# Tuning a minibinder against 7,8-dihydroneopterin aldolase

The surface that this binder covered on 7,8-dihydroneopterin aldolase, from a Gammaproteobacteria bacterium, consisted of a short helix, the loops on either side of it, an isolated tryptophan and a further loop with mostly nonpolar side chains. The binder was a helical miniprotein of 80 residues. Every structure and every effect on binding described here came from a structure prediction model's assessment of the interface, and none was measured.

Target sequence: MKGEVLLEALEVKCIIGILSHERATPQRLLLDVVMNTDFSKAATSDEVVDAVNYAEVADQLKTLAVEHQFWLVEKLVTEACRLILDQHPAVDQVTVTARKPDIMAGSLVVGARLTMNRA

Starting binder: GELTEEEEAELKAEFGFDYYPVFLIAKPEAQGVDVKAVLEEIAAEEGLSPSKREIVAQNMAFLARARKSPVFQRIVRRLQ

Folding the sequences together gives this model.
Amino acid sequence: MKGEVLLEALEVKCIIGILSHERATPQRLLLDVVMNTDFSKAATSDEVVDAVNYAEVADQLKTLAVEHQFWLVEKLVTEACRLILDQHPAVDQVTVTARKPDIMAGSLVVGARLTMNRA
Amino acid sequence: GELTEEEEAELKAEFGFDYYPVFLIAKPEAQGVDVKAVLEEIAAEEGLSPSKREIVAQNMAFLARARKSPVFQRIVRRLQ
């Protein structure tokens, strides 16, 4: 029974980007995550151990973003996808979207999205 | 602190398409962050790639230009 576990608008304050102010101070980074997984066991047992631990995923992504101070959002989403697949075996496909909401005038938000499959 | 319409018009006249990054530099400057010192530390890092060194040099030149702008200086004071 294929399903998706979601994180939407996970907010991280981190150093990200190439510009003067981006290297000097943390900015808001918004992460969306879609984790494709089989719901069958969790749906039958109603046990937390049988589900993807989305709280742990959120903590792992916050730590990744803060510690690495990435220059490119493309690198960040790549490493985020790798981390999730490596640490969460029940996830067979992950999509990570990273958005920088505060760097453009008006309502324009820029970012990157990567989908990665388990090899 | 949002960018006012008057400040936006003045920044656009002086910096063109680069106006919004100038405003974004004003925020850490108003909070007492020494943006130049941060960029100098990055430029001194062993192992920094040549392309990243060029980006840092461009960032330092842009910062120097921003700091000389009267509208930038007014924005920094307003945000303090």

At the start, binder helix 2 placed Y20 against target I103, M104 and A105, while L24, I25 and P28 lay along the short target helix and its neighbors. Binder helix 3 covered target S20, R23 and A24. Binder I42, L48 and K52 gathered around target W71, and in helix 4, I55 and N59 met the target loop at I18. Each mutant was compared with the baseline, the best design up to that point. Substitutions always refer to the binder.

## Helix 4 and the target's tryptophan

K52Y made the binder far less likely to bind, by the model. K52 had rested against target W71, whereas the mutant could not be placed reliably on the target at all. Lysine has a slender, flexible hydrocarbon stem that can lie along an aromatic ring while its charged tip stays in water. Tyrosine may have been unable to adopt that arrangement, although there were no dependable contacts to confirm this. K52 stayed.

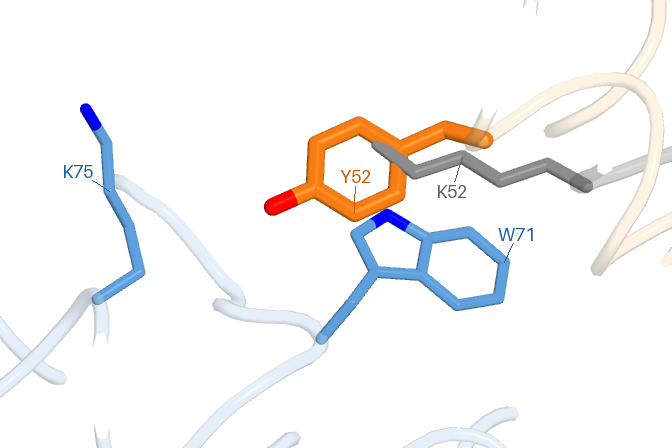
K52Y is shown near target W71 and K75, with the old side chain in gray, the new one in orange and target residues in blue. In every panel, a dashed line is a polar contact in that particular model; the text follows the consensus of the predictions, so the two can differ.

## Helix 2 and the target's histidine

With I25V+P28I, the model judged binding more likely. Binder P28 had touched only target T25, and I28 kept that contact while also reaching H21. The smaller V25 merely grazed target S20 and H21, where I25 had sat firmly on S20, and binder N59 lost a backbone hydrogen bond to S20. Isoleucine's nonpolar surface against the histidine ring may have outweighed these losses, but the two substitutions were not separated. Both entered the baseline.

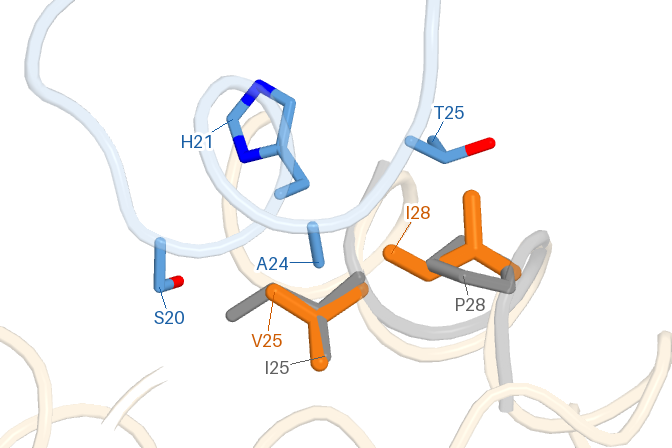
P28I and I25V are shown beside target S20, H21, A24 and T25.

L24M raised the predicted likelihood of binding again and was carried forward. Binder L24 had touched target H21 and I103, while M24 touched only H21, and binder N59 lost its contact with target L19. These losses did not explain the gain. Methionine is unbranched and flexible, so it may have fitted the histidine more comfortably than leucine did.

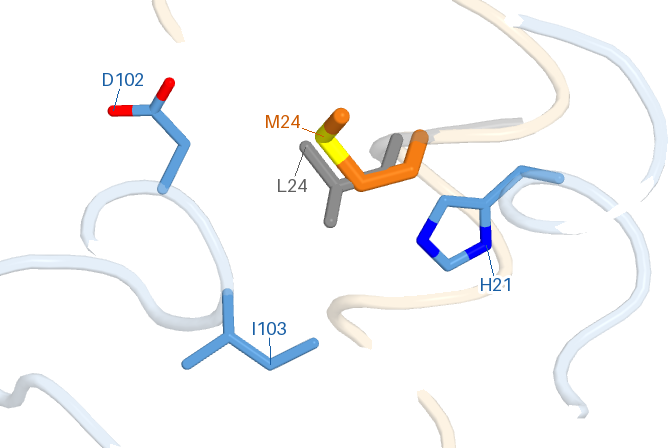
L24M is shown with target H21, D102 and I103.

## Helices 2 and 3 along the short target helix

P21D+V38I left the model's estimate of binding about where it was. Binder D21, like the proline before it, only brushed target L19 and H21, and I38 covered target A24 as valine had. Elsewhere, binder V25 settled against target H21 and V33 reached T25, while V35 came away from S20. These shifts brought no net benefit, and neither substitution was kept.

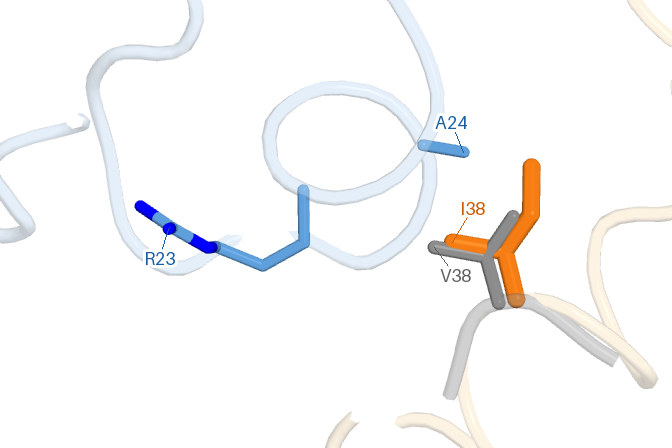
V38I is shown next to target R23 and A24.

The model found V35L+I42L less likely to bind. Binder V35 had spanned target S20 and A24, but L35 held only S20. Likewise, I42 had bridged target R23 and W71, but L42 held only R23. Valine and isoleucine branch close to the backbone and leucine branches farther out, so equally nonpolar side chains can fill space quite differently. Either lost contact could have mattered, and the baseline was retained.

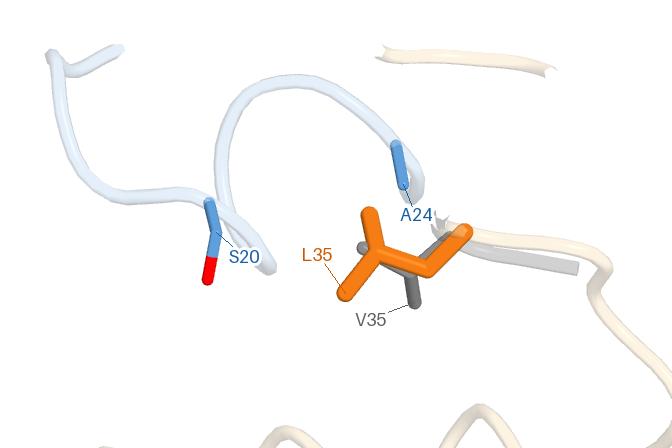
V35L is shown with target S20 and A24.

## The histidine and tryptophan sites together

For M24N+K52V, binding became far less likely in the prediction. Binder M24 had lain against target H21 and K52 against W71, and the model found no convincing placement for the mutant. Asparagine is shorter and more polar than methionine, and valine lacks both the reach and the charge of lysine. Since replacing K52 alone had already been very costly, the loss could not be pinned on N24. Both were dropped.

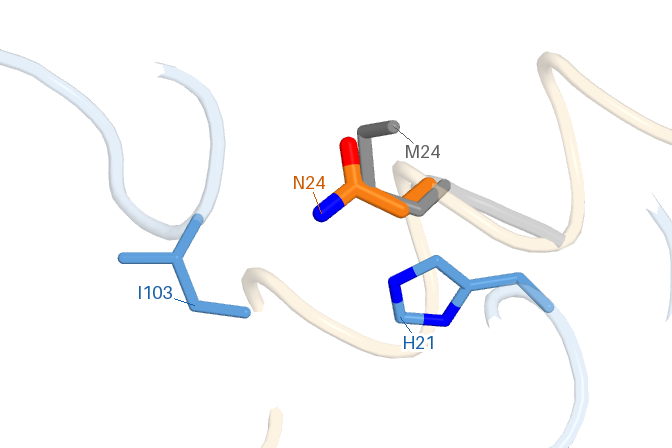
M24N is shown near target H21 and I103, with the mutant laid onto the earlier design's pose.

Y20V+P21T+I28T+K52F was also far less likely to bind, according to the model, and was discarded. Its position on the target was uncertain. In the baseline, binder Y20 had covered target I103, M104 and A105, P21 had skimmed L19 and H21, I28 had joined H21 to T25, and K52 had met W71. Valine and threonine offered less nonpolar surface at positions 20 and 28, and phenylalanine put another rigid ring at 52. No single substitution could be blamed.

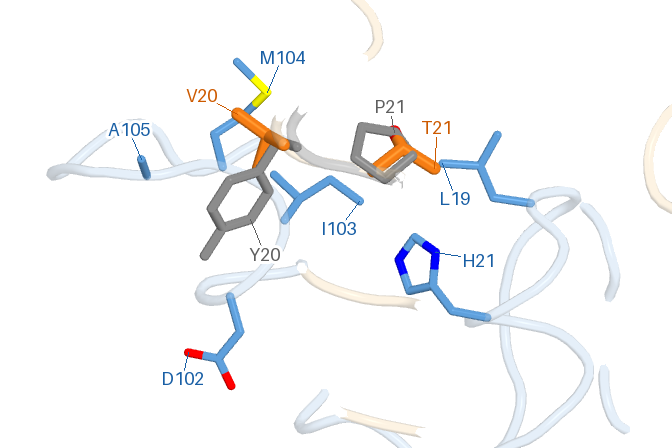
Y20V and P21T, laid onto the earlier design's pose, are shown with target L19, H21 and D102 through A105.

The predicted chance of binding fell steeply with M24I+I28L+K52E+I55V. Again no trustworthy complex emerged. The first two substitutions reshaped the side chains against target H21, K52E reversed the charge beside W71, and I55V shortened a residue that by now touched both target I18 and W71. Three of these changes look mild on paper, but their effects could not be read apart from the loss of K52. None was adopted.

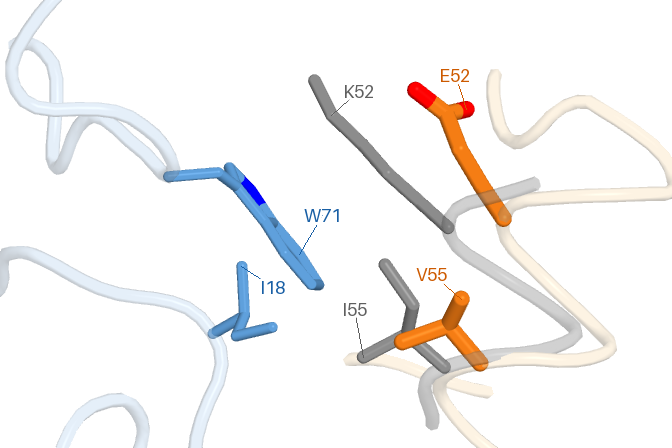
I55V and K52E, laid onto the earlier design's pose, are shown with target I18 and W71.

## Around target A24 and T25

V38I on its own was about as likely to bind as the baseline, by the model. Both side chains rested on target A24, and the extra carbon found no new partner. Together with the earlier P21D+V38I result, this suggested that valine already covered the small alanine adequately. V38 remained.

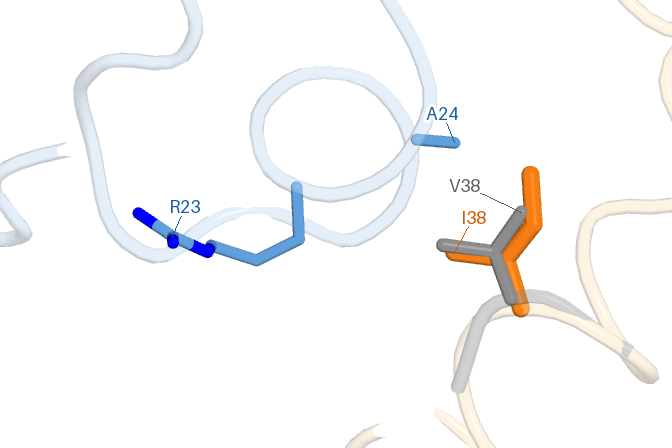
The single substitution V38I is shown beside target R23 and A24.

I28Y+I42F left the binder far less likely to bind in the model's view. Binder Y28 still touched target H21 and T25, but F42 kept only R23 and lost W71. As with leucine at position 42, the bridge to the tryptophan was gone, so greater bulk had not meant greater coverage. The tyrosine could also have contributed to the drop, and both aromatic residues were rejected.

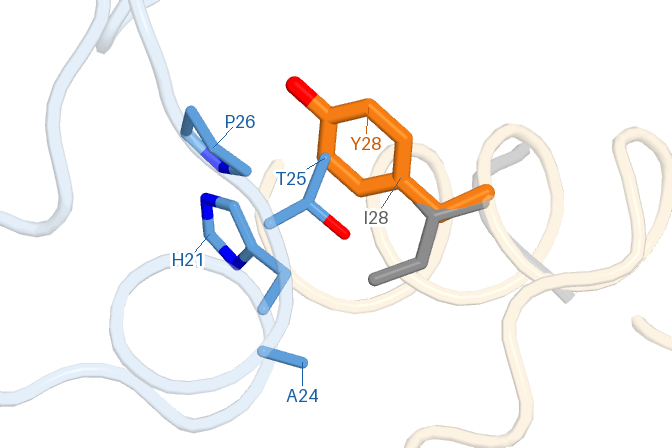
I28Y is shown with target H21, A24, T25 and P26.

M24L+V25I+I28P+K68A lowered the modelled likelihood of binding and was not kept. This mutant restored the original helix 2 and altered position 68, which made no lasting target contact as either lysine or alanine. The old contacts returned: binder L24 reached target I103, I25 sat on S20, and N59 regained L19 and its backbone hydrogen bond to S20. Position 28, however, lost target H21. The result agreed with the earlier gains in helix 2 and showed that recovering contacts need not improve a prediction.

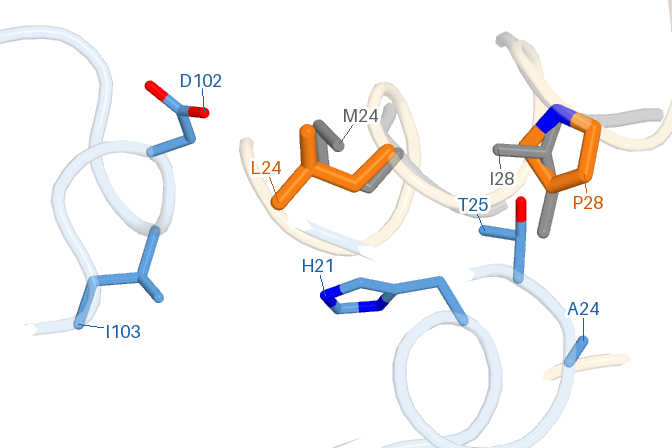
M24L and I28P are shown with target H21, A24, T25, D102 and I103.

## The rim and outer face of the binder

F17E+P21D+A37G+R53K was more likely to bind, by the model, and all four substitutions joined the baseline. Where binder P21 had only skimmed the target, D21 now formed a hydrogen bond with target H21, a natural partner for a carboxylate. Binder V25 also closed against H21, while Y20 let go of A105. Positions 17, 37 and 53 had no persistent target contacts before or after.

The hydrogen bond was a plausible source of the gain, but P21D had produced neither that bond nor an improvement when paired with V38I. The other substitutions may have helped indirectly, so the credit belonged to the set.

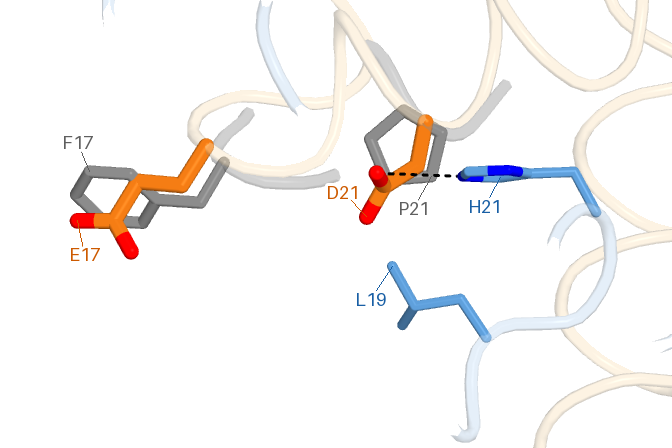
P21D and F17E are shown with target L19 and H21.

M60L made no appreciable difference to predicted binding. Although it sat next to N59 in binder helix 4, position 60 did not engage the target with either side chain, which probably explained the tolerance. The baseline kept methionine.

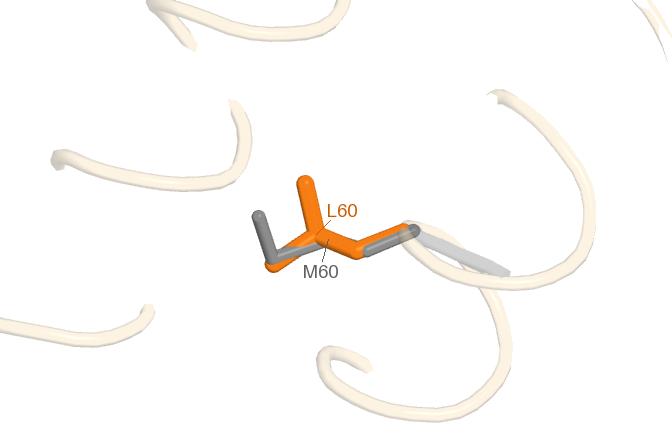
M60L is shown with no target residue close enough to be drawn.

## The nonpolar cluster around target W71

With I42V+L48Q, the binder became less likely to bind, as the model saw it. The shorter V42 still touched target W71 but no longer reached R23. In the adjoining binder loop, Q48 made only glancing contact with the tryptophan that L48 had pressed against. A shortened bridge and a polar amide in place of leucine could each have weakened this cluster. I42 and L48 stayed.

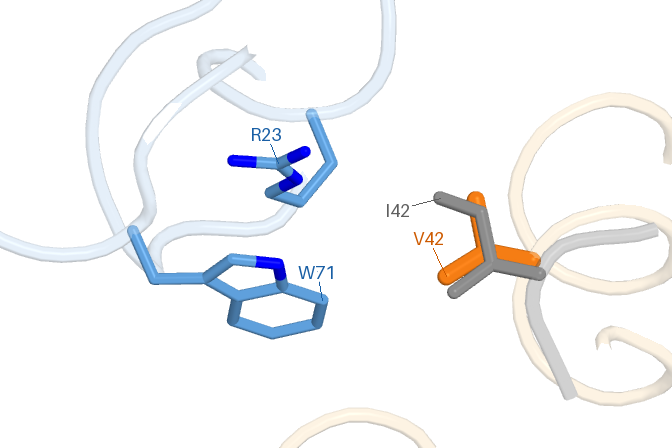
I42V is shown with target R23 and W71.

## Helix 1 and the start of helix 4

E5P+P50E scarcely moved the predicted likelihood of binding. Neither position, in binder helix 1 and helix 4 respectively, contacted the target consistently before or after the change. Proline is often tolerated near the start of a helix, which may be why adding one and removing another mattered so little. The baseline stood.

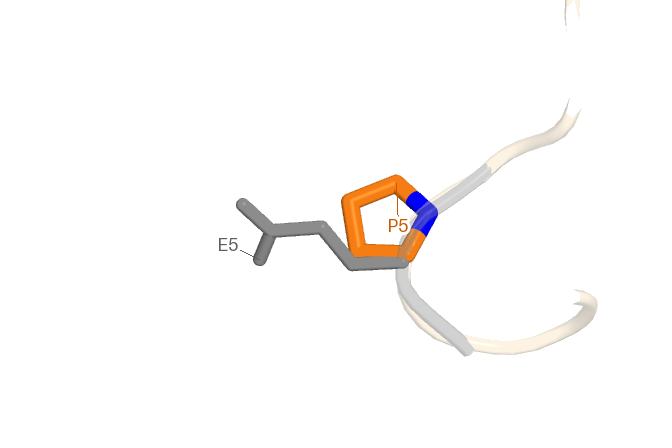
E5P is shown, with no target residue near enough to appear.

## The side chains facing target H21 and W71

The model rated M24I+K52I far less likely to bind, and the pair was set aside. Binder M24 and K52 had lain against target H21 and W71, but with isoleucine at both positions the model could not settle on a binding arrangement. Long, flexible side chains had given way to shorter, branched ones. The result matched every other replacement of K52, leaving the effect of M24I itself unknown.

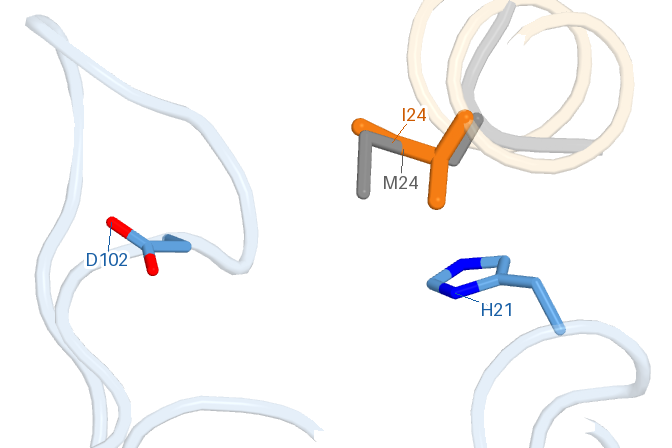
M24I, laid onto the earlier design's pose, is shown near target H21 and D102.

I28Y alone made binding less likely, by the model. Binder Y28 touched target H21 and T25 just as I28 had, and Y20 even regained target A105, so the contacts did not account for the decline. A broad, rigid ring may simply have fitted less well than a compact aliphatic side chain. The milder loss here suggested that I42F had added to the earlier large one, although the baselines differed. I28 was retained.

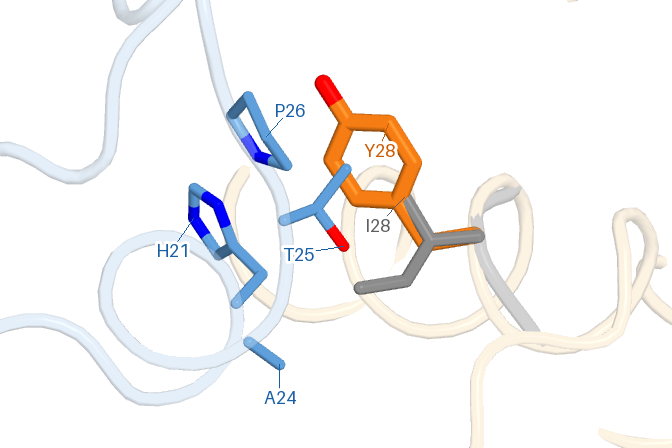
The single substitution I28Y is shown beside target H21, A24, T25 and P26.

## What this surface wants from a binder

The best design carried F17E+P21D+L24M+I25V+P28I+A37G+R53K. By the model, it was far more likely to bind than the starting design, and its interface was predicted with confidence.

Final binder: GELTEEEEAELKAEFGEDYYDVFMVAKIEAQGVDVKGVLEEIAAEEGLSPSKKEIVAQNMAFLARARKSPVFQRIVRRLQ

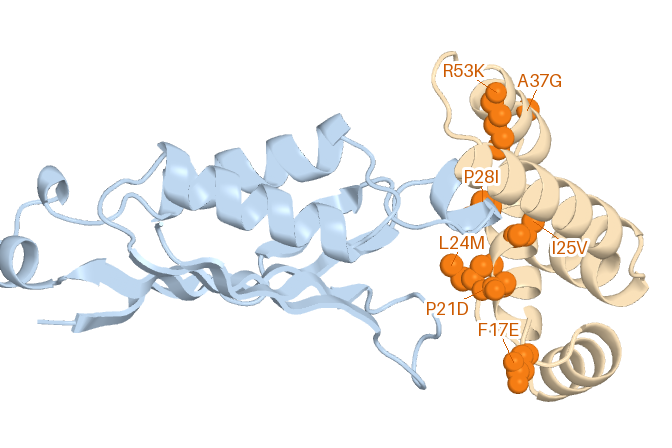
The final complex is shown with the target in pale blue, the binder in pale orange and the side chains that differ from the start as orange spheres.

The predictions favored surrounding target H21 with binder helix 2: flexible methionine at 24, small nonpolar valine at 25, isoleucine at 28 and a hydrogen-bonding aspartate at 21. Of these, L24M improved the prediction on its own, while the others arrived in groups. Position 28 did better with isoleucine than with tyrosine, and better in designs that had replaced its proline.

At target W71, the predictions favored lysine at binder position 52. Every mutant with an aromatic, branched or acidic residue there fared far worse, although only tyrosine was tested alone. They also favored I42, the only side chain tried at that position that spanned target R23 and W71, and nonpolar L48. Binder I55 and V56 completed this cluster.

The remaining contacts came from binder Y20 on target I103 and M104, V35 and V38 on A24, L39 on S20, and N59, which touched S20 and hydrogen-bonded to the backbone of I18. Apart from V38, where isoleucine made no difference, these were never varied singly. Overall, the predictions favored closely fitting aliphatic side chains and disfavored replacing K52, placing aromatic rings at 28 and 42, or thinning the nonpolar cover around the target's tryptophan.